# Designing a minibinder for a Marinomonas methylamine utilization protein

The target, methylamine utilization protein from Marinomonas (possibly one domain of it): MRYLLVGLCSLWLQTASAEIAMQVLDQDQQPVTDAVVFVTDKAVSSPADSAVMDQIDESFVPRVLVVQKGQFVRFPNSDDIRHHVYSFSEPKSFEIKLYKGSDIAPIQFDKPGLVILGCNIHDDMIGYIFVADNEYAVKTNEQGWVTLPVEAGDSVSIWNERFVEGVDTIKRFDVGNDARQTVMLDLFPSIEVSDHSDHGSDW

The starting minibinder, 83 residues long: MYEEFKEAVKKLLPDEEFEKELRKNGISEEYHKGLRMKFKFFMERFYLMLKYLGIEKPSEEELRKAIKKALELLRKEFKELEQ

The two are predicted to dock like this:
Amino acid sequence: MRYLLVGLCSLWLQTASAEIAMQVLDQDQQPVTDAVVFVTDKAVSSPADSAVMDQIDESFVPRVLVVQKGQFVRFPNSDDIRHHVYSFSEPKSFEIKLYKGSDIAPIQFDKPGLVILGCNIHDDMIGYIFVADNEYAVKTNEQGWVTLPVEAGDSVSIWNERFVEGVDTIKRFDVGNDARQTVMLDLFPSIEVSDHSDHGSDW
Amino acid sequence: MYEEFKEAVKKLLPDEEFEKELRKNGISEEYHKGLRMKFKFFMERFYLMLKYLGIEKPSEEELRKAIKKALELLRKEFKELEQ
Repeated sequence: MRYLLVGLCSLWLQTASAEIAMQVLDQDQQPVTDAVVFVTDKAVSSPADSAVMDQIDESFVPRVLVVQKGQFVRFPNSDDIRHHVYSFSEPKSFEIKLYKGSDIAPIQFDKPGLVILGCNIHDDMIGYIFVADNEYAVKTNEQGWVTLPVEAGDSVSIWNERFVEGVDTIKRFDVGNDARQTVMLDLFPSIEVSDHSDHGSDW
Repeated sequence: MYEEFKEAVKKLLPDEEFEKELRKNGISEEYHKGLRMKFKFFMERFYLMLKYLGIEKPSEEELRKAIKKALELLRKEFKELEQ
């Protein structure tokens, strides 16, 4: 009875191939957090809800925000100090002068690409907005995992801030046959916080 | 050590000299904060490349070349944004 099955999302999932779980590792086999994995053949619409990039403890939260083309982003400042947010990136150049709270109008990101954010309080305070081109896109978790609606023979694209070829680098990988599989990236090491290094020390 | 690297860069290109380089290239004051962020970003990339290659500390000459390259990249990016 196909009509009974069409009305239930859980029944749809029963007819789909298993989703592929993918772990992203660096060359030292360490999990890669905040890698963006996206699938060109999987079109999605832009979400109606605004995304949020907050400022907490002198950091952008999240460090990497994935949005779709045309989506709005709110920039609340949950810190107890005023912040100055700016971007000089080609997809979206803007400045939000010293502010507190959340009464700033949302900003629309209507061009795909990478937007790098800075703050005037700490010159090493960096965040990223990855603007996807209406394609399925997800971020790896702390253990480097994502789940993707793909099959063997499909391709995925990966971005990460630490690519040795440069921050604008996108790499493609073919999806293998295994339900759980691994991809290795060649990445810069993370910047060490070897002791009580001040995250806010100026250049 | 990243902090030691930052201090070495500041010693070779103090903030005042960075600002002079931007003004010498006709870049108005309103762009200086954004370009300083980009300069920092390029220099962090250089530091991370040194770590990737297993180099603990660049020579002063290597650091001067990296600074010069970073300033060149800033000028090129600003020129493109003006179009």

The binder's helix 3 lies across target strand residues Y86, I116 and G118 and reaches loops bearing F88, V167 and F188. Helix 1 meets target W203, and helix 4 touches target F88. All structures and binding effects here come from computation, not measurement.

## Candidate 1

Problem: How does the binder fare with R45->I + L81->F, in helices 3 and 4?

Solution: It comes out far behind the start in the prediction. Binder R45 normally hydrogen-bonds to the backbone of target E161 and lies against V167 and F188, while binder L81 touches target F88. Isoleucine cannot make that bond, a plausible cost, but the variant has no reliable pose to inspect.

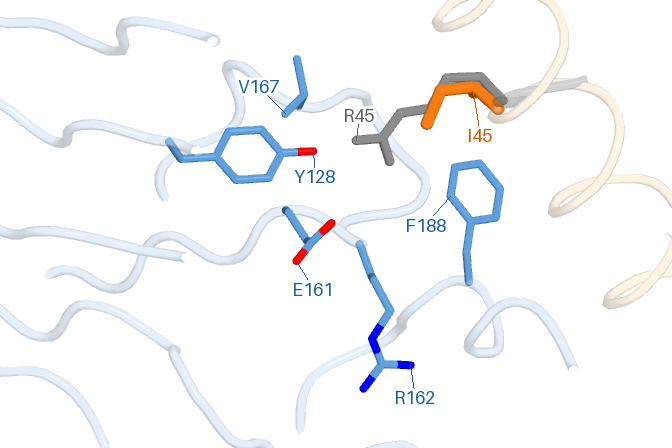
R45->I overlaid on the earlier pose, with the old side chain gray, the new one orange, and target residues including E161, V167 and F188 blue. Dashes in these pictures mark polar contacts in a single prediction; some don't hold up in repeat predictions, and the text doesn't count them.

## Candidate 2

Problem: What does K38->A + F41->V do in helix 3?

Solution: The pair is predicted to weaken binding. Binder K38 starts against target F88, and binder F41 against target I116, Y128 and V167. Shorter side chains may leave this hydrophobic surface uncovered, though their placement is uncertain.

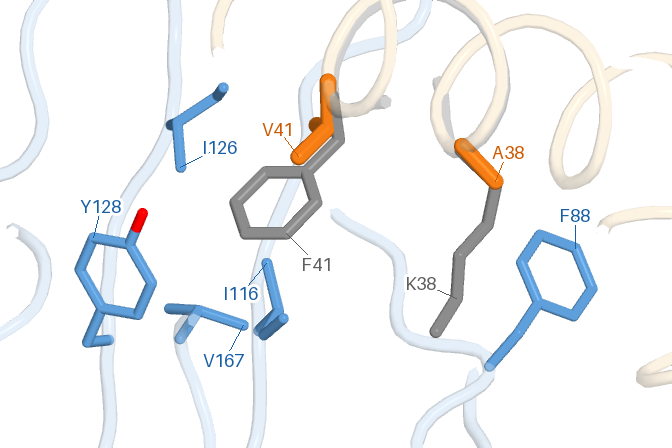
K38->A + F41->V near target F88, I116, Y128 and V167.

## Candidate 3

Problem: What follows from K33->P + E80->R, in helices 3 and 4?

Solution: This candidate comes out ahead in the prediction and becomes the working design. Where K33 only grazes target H84 and Y86, P33 forms a backbone hydrogen bond to Y86. Binder position 80, previously without a steady partner, now hydrogen-bonds to the backbone of target F88 and rests against E90, whose charge suits arginine. Together these apparently outweigh the lost contacts of binder E3 with target S201 and binder L35 with target F88.

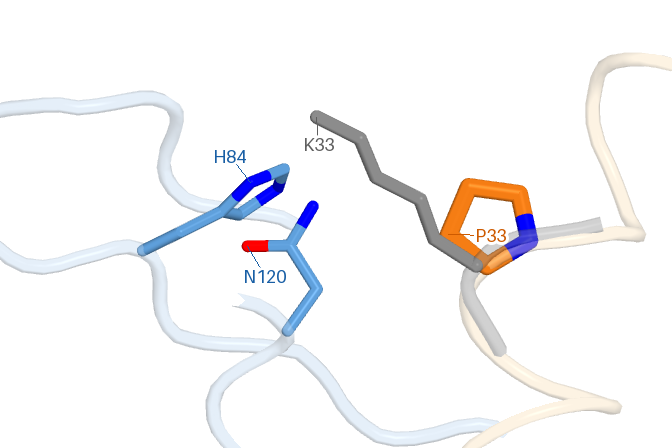
K33->P near target H84 and N120.

## Candidate 4

Problem: How does F41->M + M49->V, in helix 3, compare?

Solution: It is expected to be a weaker binder. In the working design, F41 covers target I116, I126, Y128 and V167, and binder M49 meets target F188. Losing the ring or the methionine's reach could loosen packing, but no dependable pose shows this.

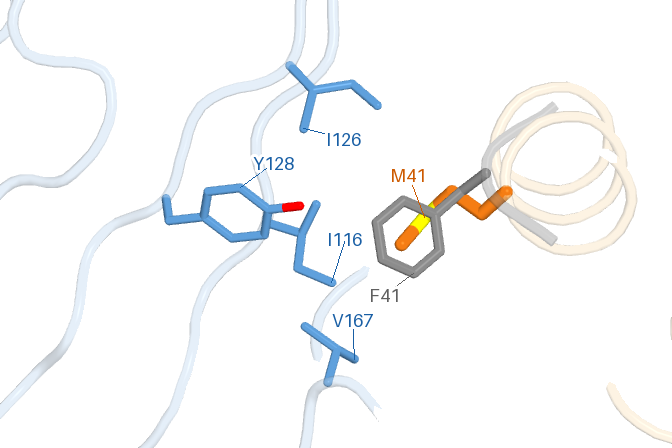
F41->M beside target I116, I126, Y128 and V167.

## Candidate 5

Problem: What is the effect of E44->M + Y52->N in helix 3?

Solution: These changes are expected to reduce affinity sharply. Binder E44 ordinarily touches target I191, while binder Y52 rests on target V164, D186 and F188 and hydrogen-bonds to D186. Asparagine is probably too short to do the same, although the new arrangement is unresolved.

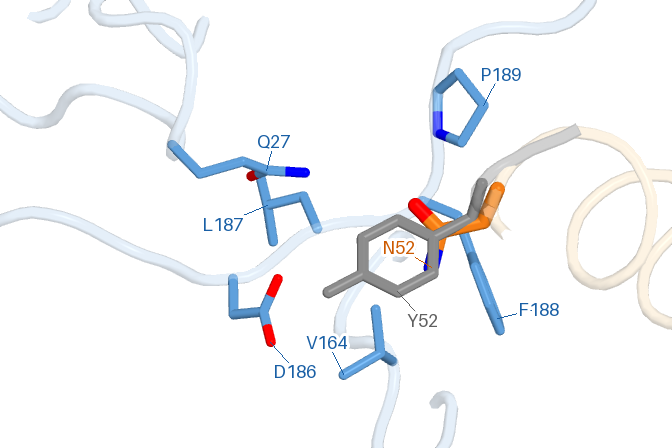
Y52->N near target V164, D186 and F188.

## Candidate 6

Problem: Where does M49->Q + R80->Y, in helices 3 and 4, land?

Solution: Far behind in the prediction. Glutamine makes the binder's contact with target F188 polar, and tyrosine replaces the arginine that engages target E90 and the F88 backbone. Either could hurt, and the variant cannot be placed with confidence.

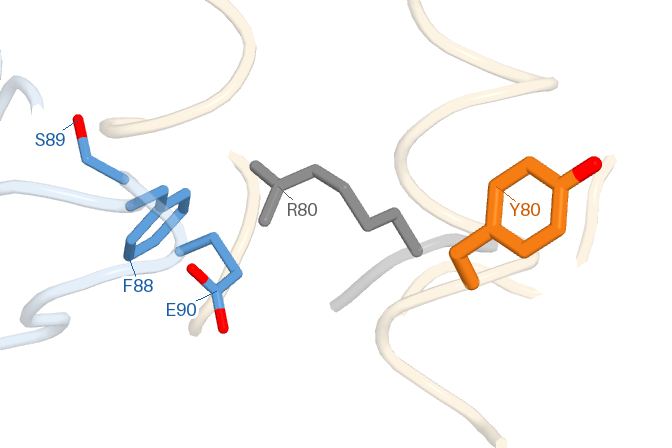
R80->Y overlaid on the earlier pose, near target F88, S89 and E90.

## Candidate 7

Problem: What happens with Y2->Q + R45->N, in helices 1 and 3?

Solution: The pair is predicted to weaken binding greatly. Beforehand, binder Y2 touches target I191 and D195, and binder R45 reaches target V167 and the E161 backbone. No trustworthy pose emerges, but another setback involving R45 suggests that its length and hydrogen bonding matter.

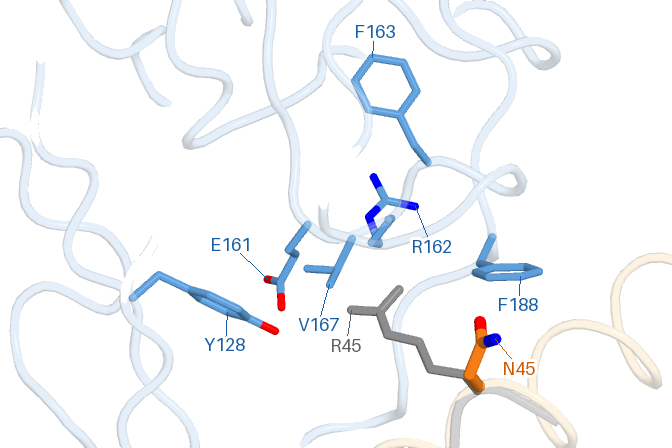
R45->N overlaid on the earlier pose, near target E161, F163 and V167.

## Candidate 8

Problem: How does K38->V + L81->F, in helices 3 and 4, fare?

Solution: It is expected to be a stronger binder, and both changes are kept. Binder K38, by now only brushing target S89 and I116, gives way to a valine against F88. Binder F81 retains target F88 and adds S93. Elsewhere, binder L35 regains target F88, binder E3 and K6 gain hydrogen bonds to target S201, and binder P33 loses its bond to target Y86. Better hydrophobic enclosure of F88 may explain the gain. Since L81->F is tolerated here, suspicion in candidate 1 falls on R45->I.

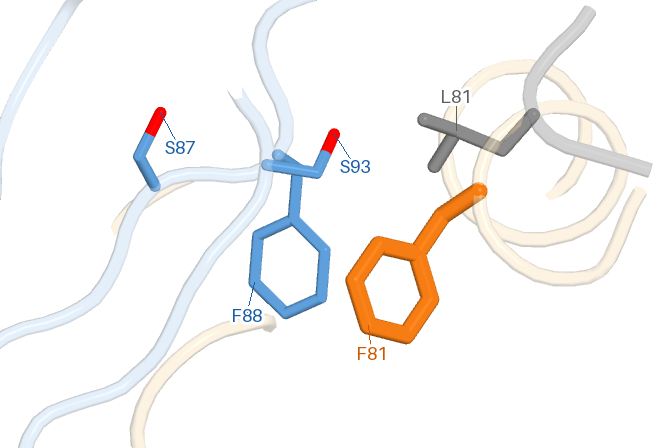
L81->F beside target S87, F88 and S93.

## Candidate 9

Problem: What does M37->F do alone in helix 3?

Solution: It is predicted to strengthen binding and joins the working design. Methionine packs only against target G118, whereas phenylalanine also reaches Y86, I116, L117 and I126. Glycine's lack of a side chain probably leaves room for a flat ring. Binder K10 also gains a hydrogen bond to the backbone of target W203.

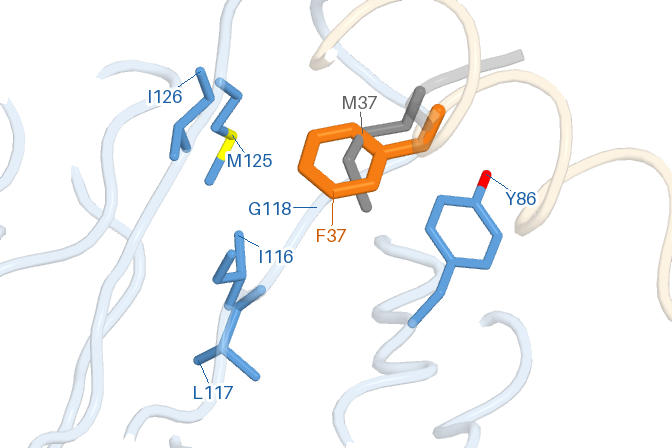
M37->F with target Y86, I116, L117, G118 and I126.

## Candidate 10

Problem: What comes of G34->F + F41->M in helix 3?

Solution: A much weaker binder is expected. F34 settles against target Y86 and F88, which glycine hardly reaches. However, binder M41 loses target I116 and V167 and only skims I126. Binder F37 also loses target I116, and binder K10 its bond to target W203. The added ring apparently cannot compensate, and may itself disturb the fit.

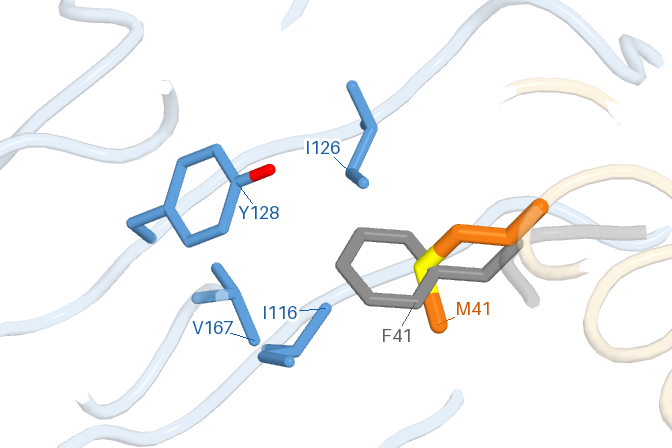
F41->M near target I116, I126 and V167.

## Candidate 11

Problem: How does F37->S + M43->R, in helix 3, affect binding?

Solution: It is expected to reduce affinity greatly. Serine gives up the ring's broad packing around target G118. Binder position 43 trades target W203 for a salt bridge with D123. The binder shifts, and its Y2, K6 and V9 leave W203, although its E4 arrives there. Binder E3 also approaches the like-charged target D124. The new polar contacts seem a poor substitute for the lost packing.

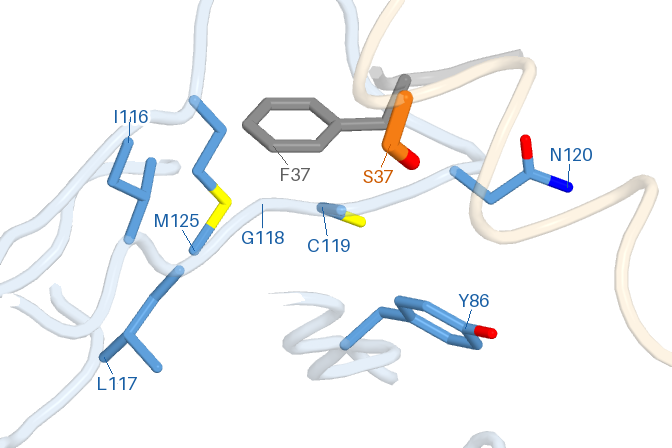
F37->S near target Y86, G118, C119 and N120.

## Candidate 12

Problem: What about F37->D + F81->R, in helices 3 and 4?

Solution: This candidate comes out far behind in the prediction. Charges replace the binder rings that cover the target's G118 patch and its F88 and S93. Burying charge there is probably costly, though no reliable pose confirms it.

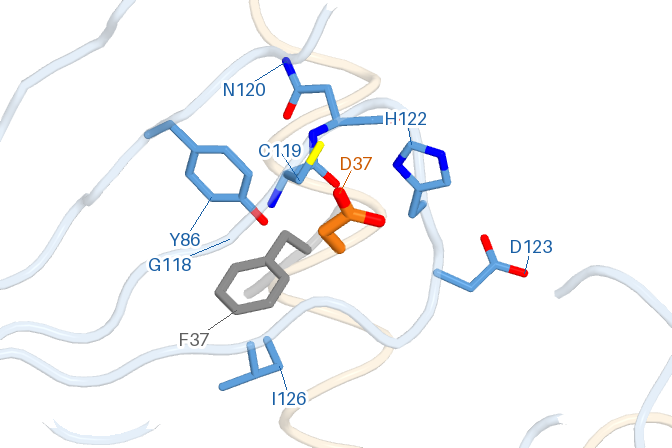
F37->D near target Y86, G118, D123 and I126.

## Candidate 13

Problem: How does V38->F + E44->K, in helix 3, compare?

Solution: The pair is expected to enhance affinity and is carried forward. F38 keeps valine's contact with target F88 and adds Y86 and I116. Binder K44 still touches target I191 and turns a like-charge encounter with D124 into a salt bridge. Binder E30 pairs with target K97, while binder F37 exchanges target I116 and L117 for C119 and D123. Fuller packing and matched charges may both contribute.

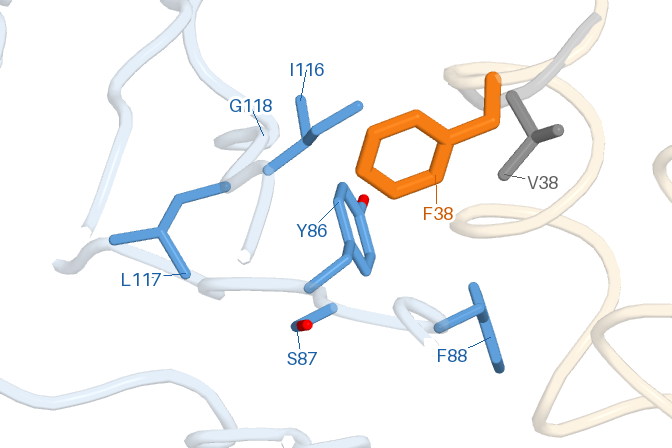
V38->F beside target Y86, F88 and I116.

## Candidate 14

Problem: What results from F38->L + F41->V in helix 3?

Solution: These changes are predicted to weaken binding severely. The binder's rings span target Y86, F88, I116, I126 and V167, whereas their replacements merely graze F88 and I126. Binder P33 also loses target Y86. Hydrophobic character without enough bulk appears insufficient.

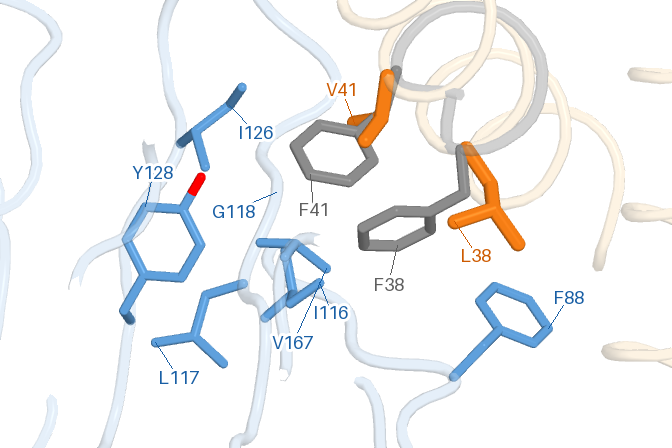
F38->L + F41->V near target F88, I116, I126 and V167.

## Candidate 15

Problem: Where does Y31->V + F38->L, in helix 3, land?

Solution: It comes out behind in the prediction. Binder position 31 loses target E95, and binder L38 has no steady partner. As in candidate 14, binder P33 leaves target Y86 and binder F37 leaves target C119 and D123, suggesting that F38 also helps position its neighbours.

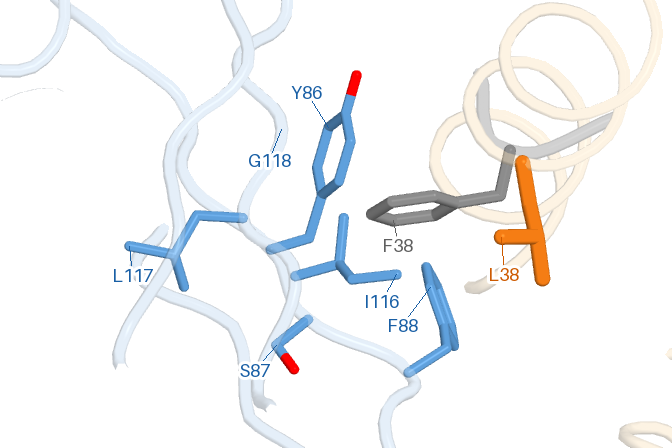
F38->L near target Y86, F88 and I116.

## Candidate 16

Problem: What is the effect of F41->V + R80->K, in helices 3 and 4?

Solution: The result is expected to be a far weaker binder. Binder K80 touches target E90 just as arginine does, but binder V41 keeps only target I126, losing I116 and V167. The missing ring is therefore the likelier cause.

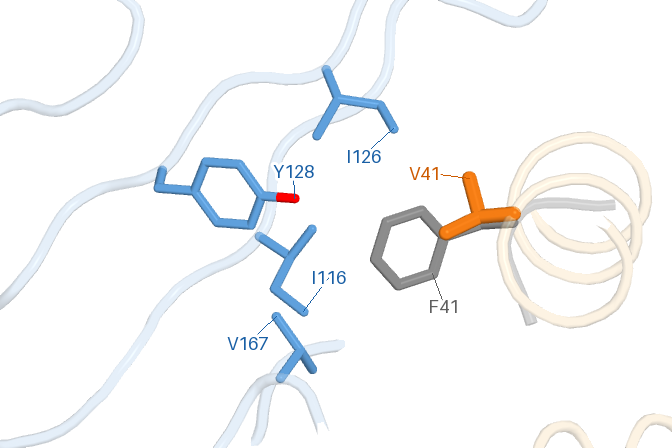
F41->V beside target I116, I126 and V167.

## Candidate 17

Problem: What does E77->M do in helix 4?

Solution: It comes out about level in the prediction and is not kept. Methionine rests against target F88, which glutamate scarcely reaches. The contacts do not explain why this brings no clear gain.

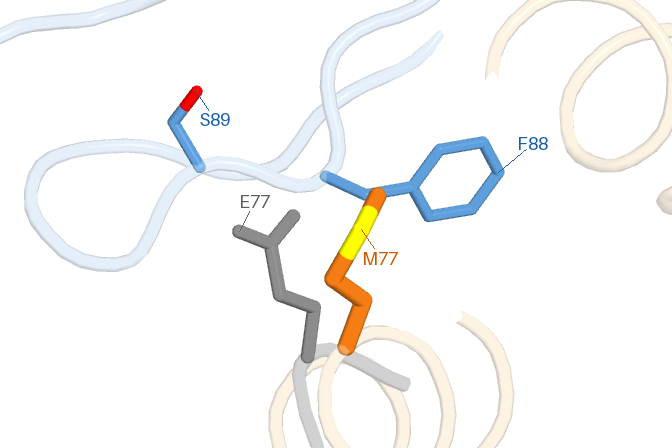
E77->M near target F88 and S89.

## What this target wants

The best design overall: MYEEFKEAVKKLLPDEEFEKELRKNGISEEYHPGLRFFFKFFMKRFYLMLKYLGIEKPSEEELRKAIKKALELLRKEFKRFEQ

It carries K33->P + M37->F + K38->F + E44->K + E80->R + L81->F and comes out far ahead of the start in the prediction, with a confidently modelled interface.

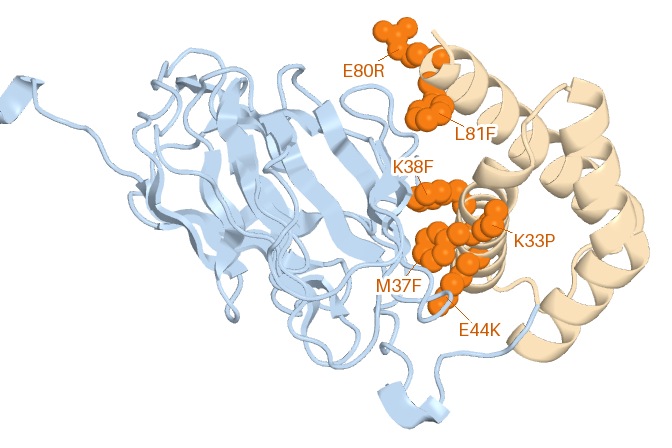
The final complex, with the target pale blue, the binder pale orange, and side chains that differ from the start as orange spheres.

The predictions favor aromatic rings at binder positions 37, 38 and 41, covering target Y86, F88, I116, G118, I126 and V167. Only F37's benefit is isolated by a single change. Around this core, they favor F81 against target F88, proline at 33 against target Y86, and positive side chains at 44 and 80 facing target D124 and E90.

They also favor keeping binder R45 and Y52 for hydrogen bonds to the target's E161 backbone and D186, and nonpolar M49 against target F188. Binder Y2, K6, V9, K10 and M43 supply the packing around target W203. The predictions discourage replacing the central rings with smaller, polar or charged side chains, and shortening the binder's R45 or Y52.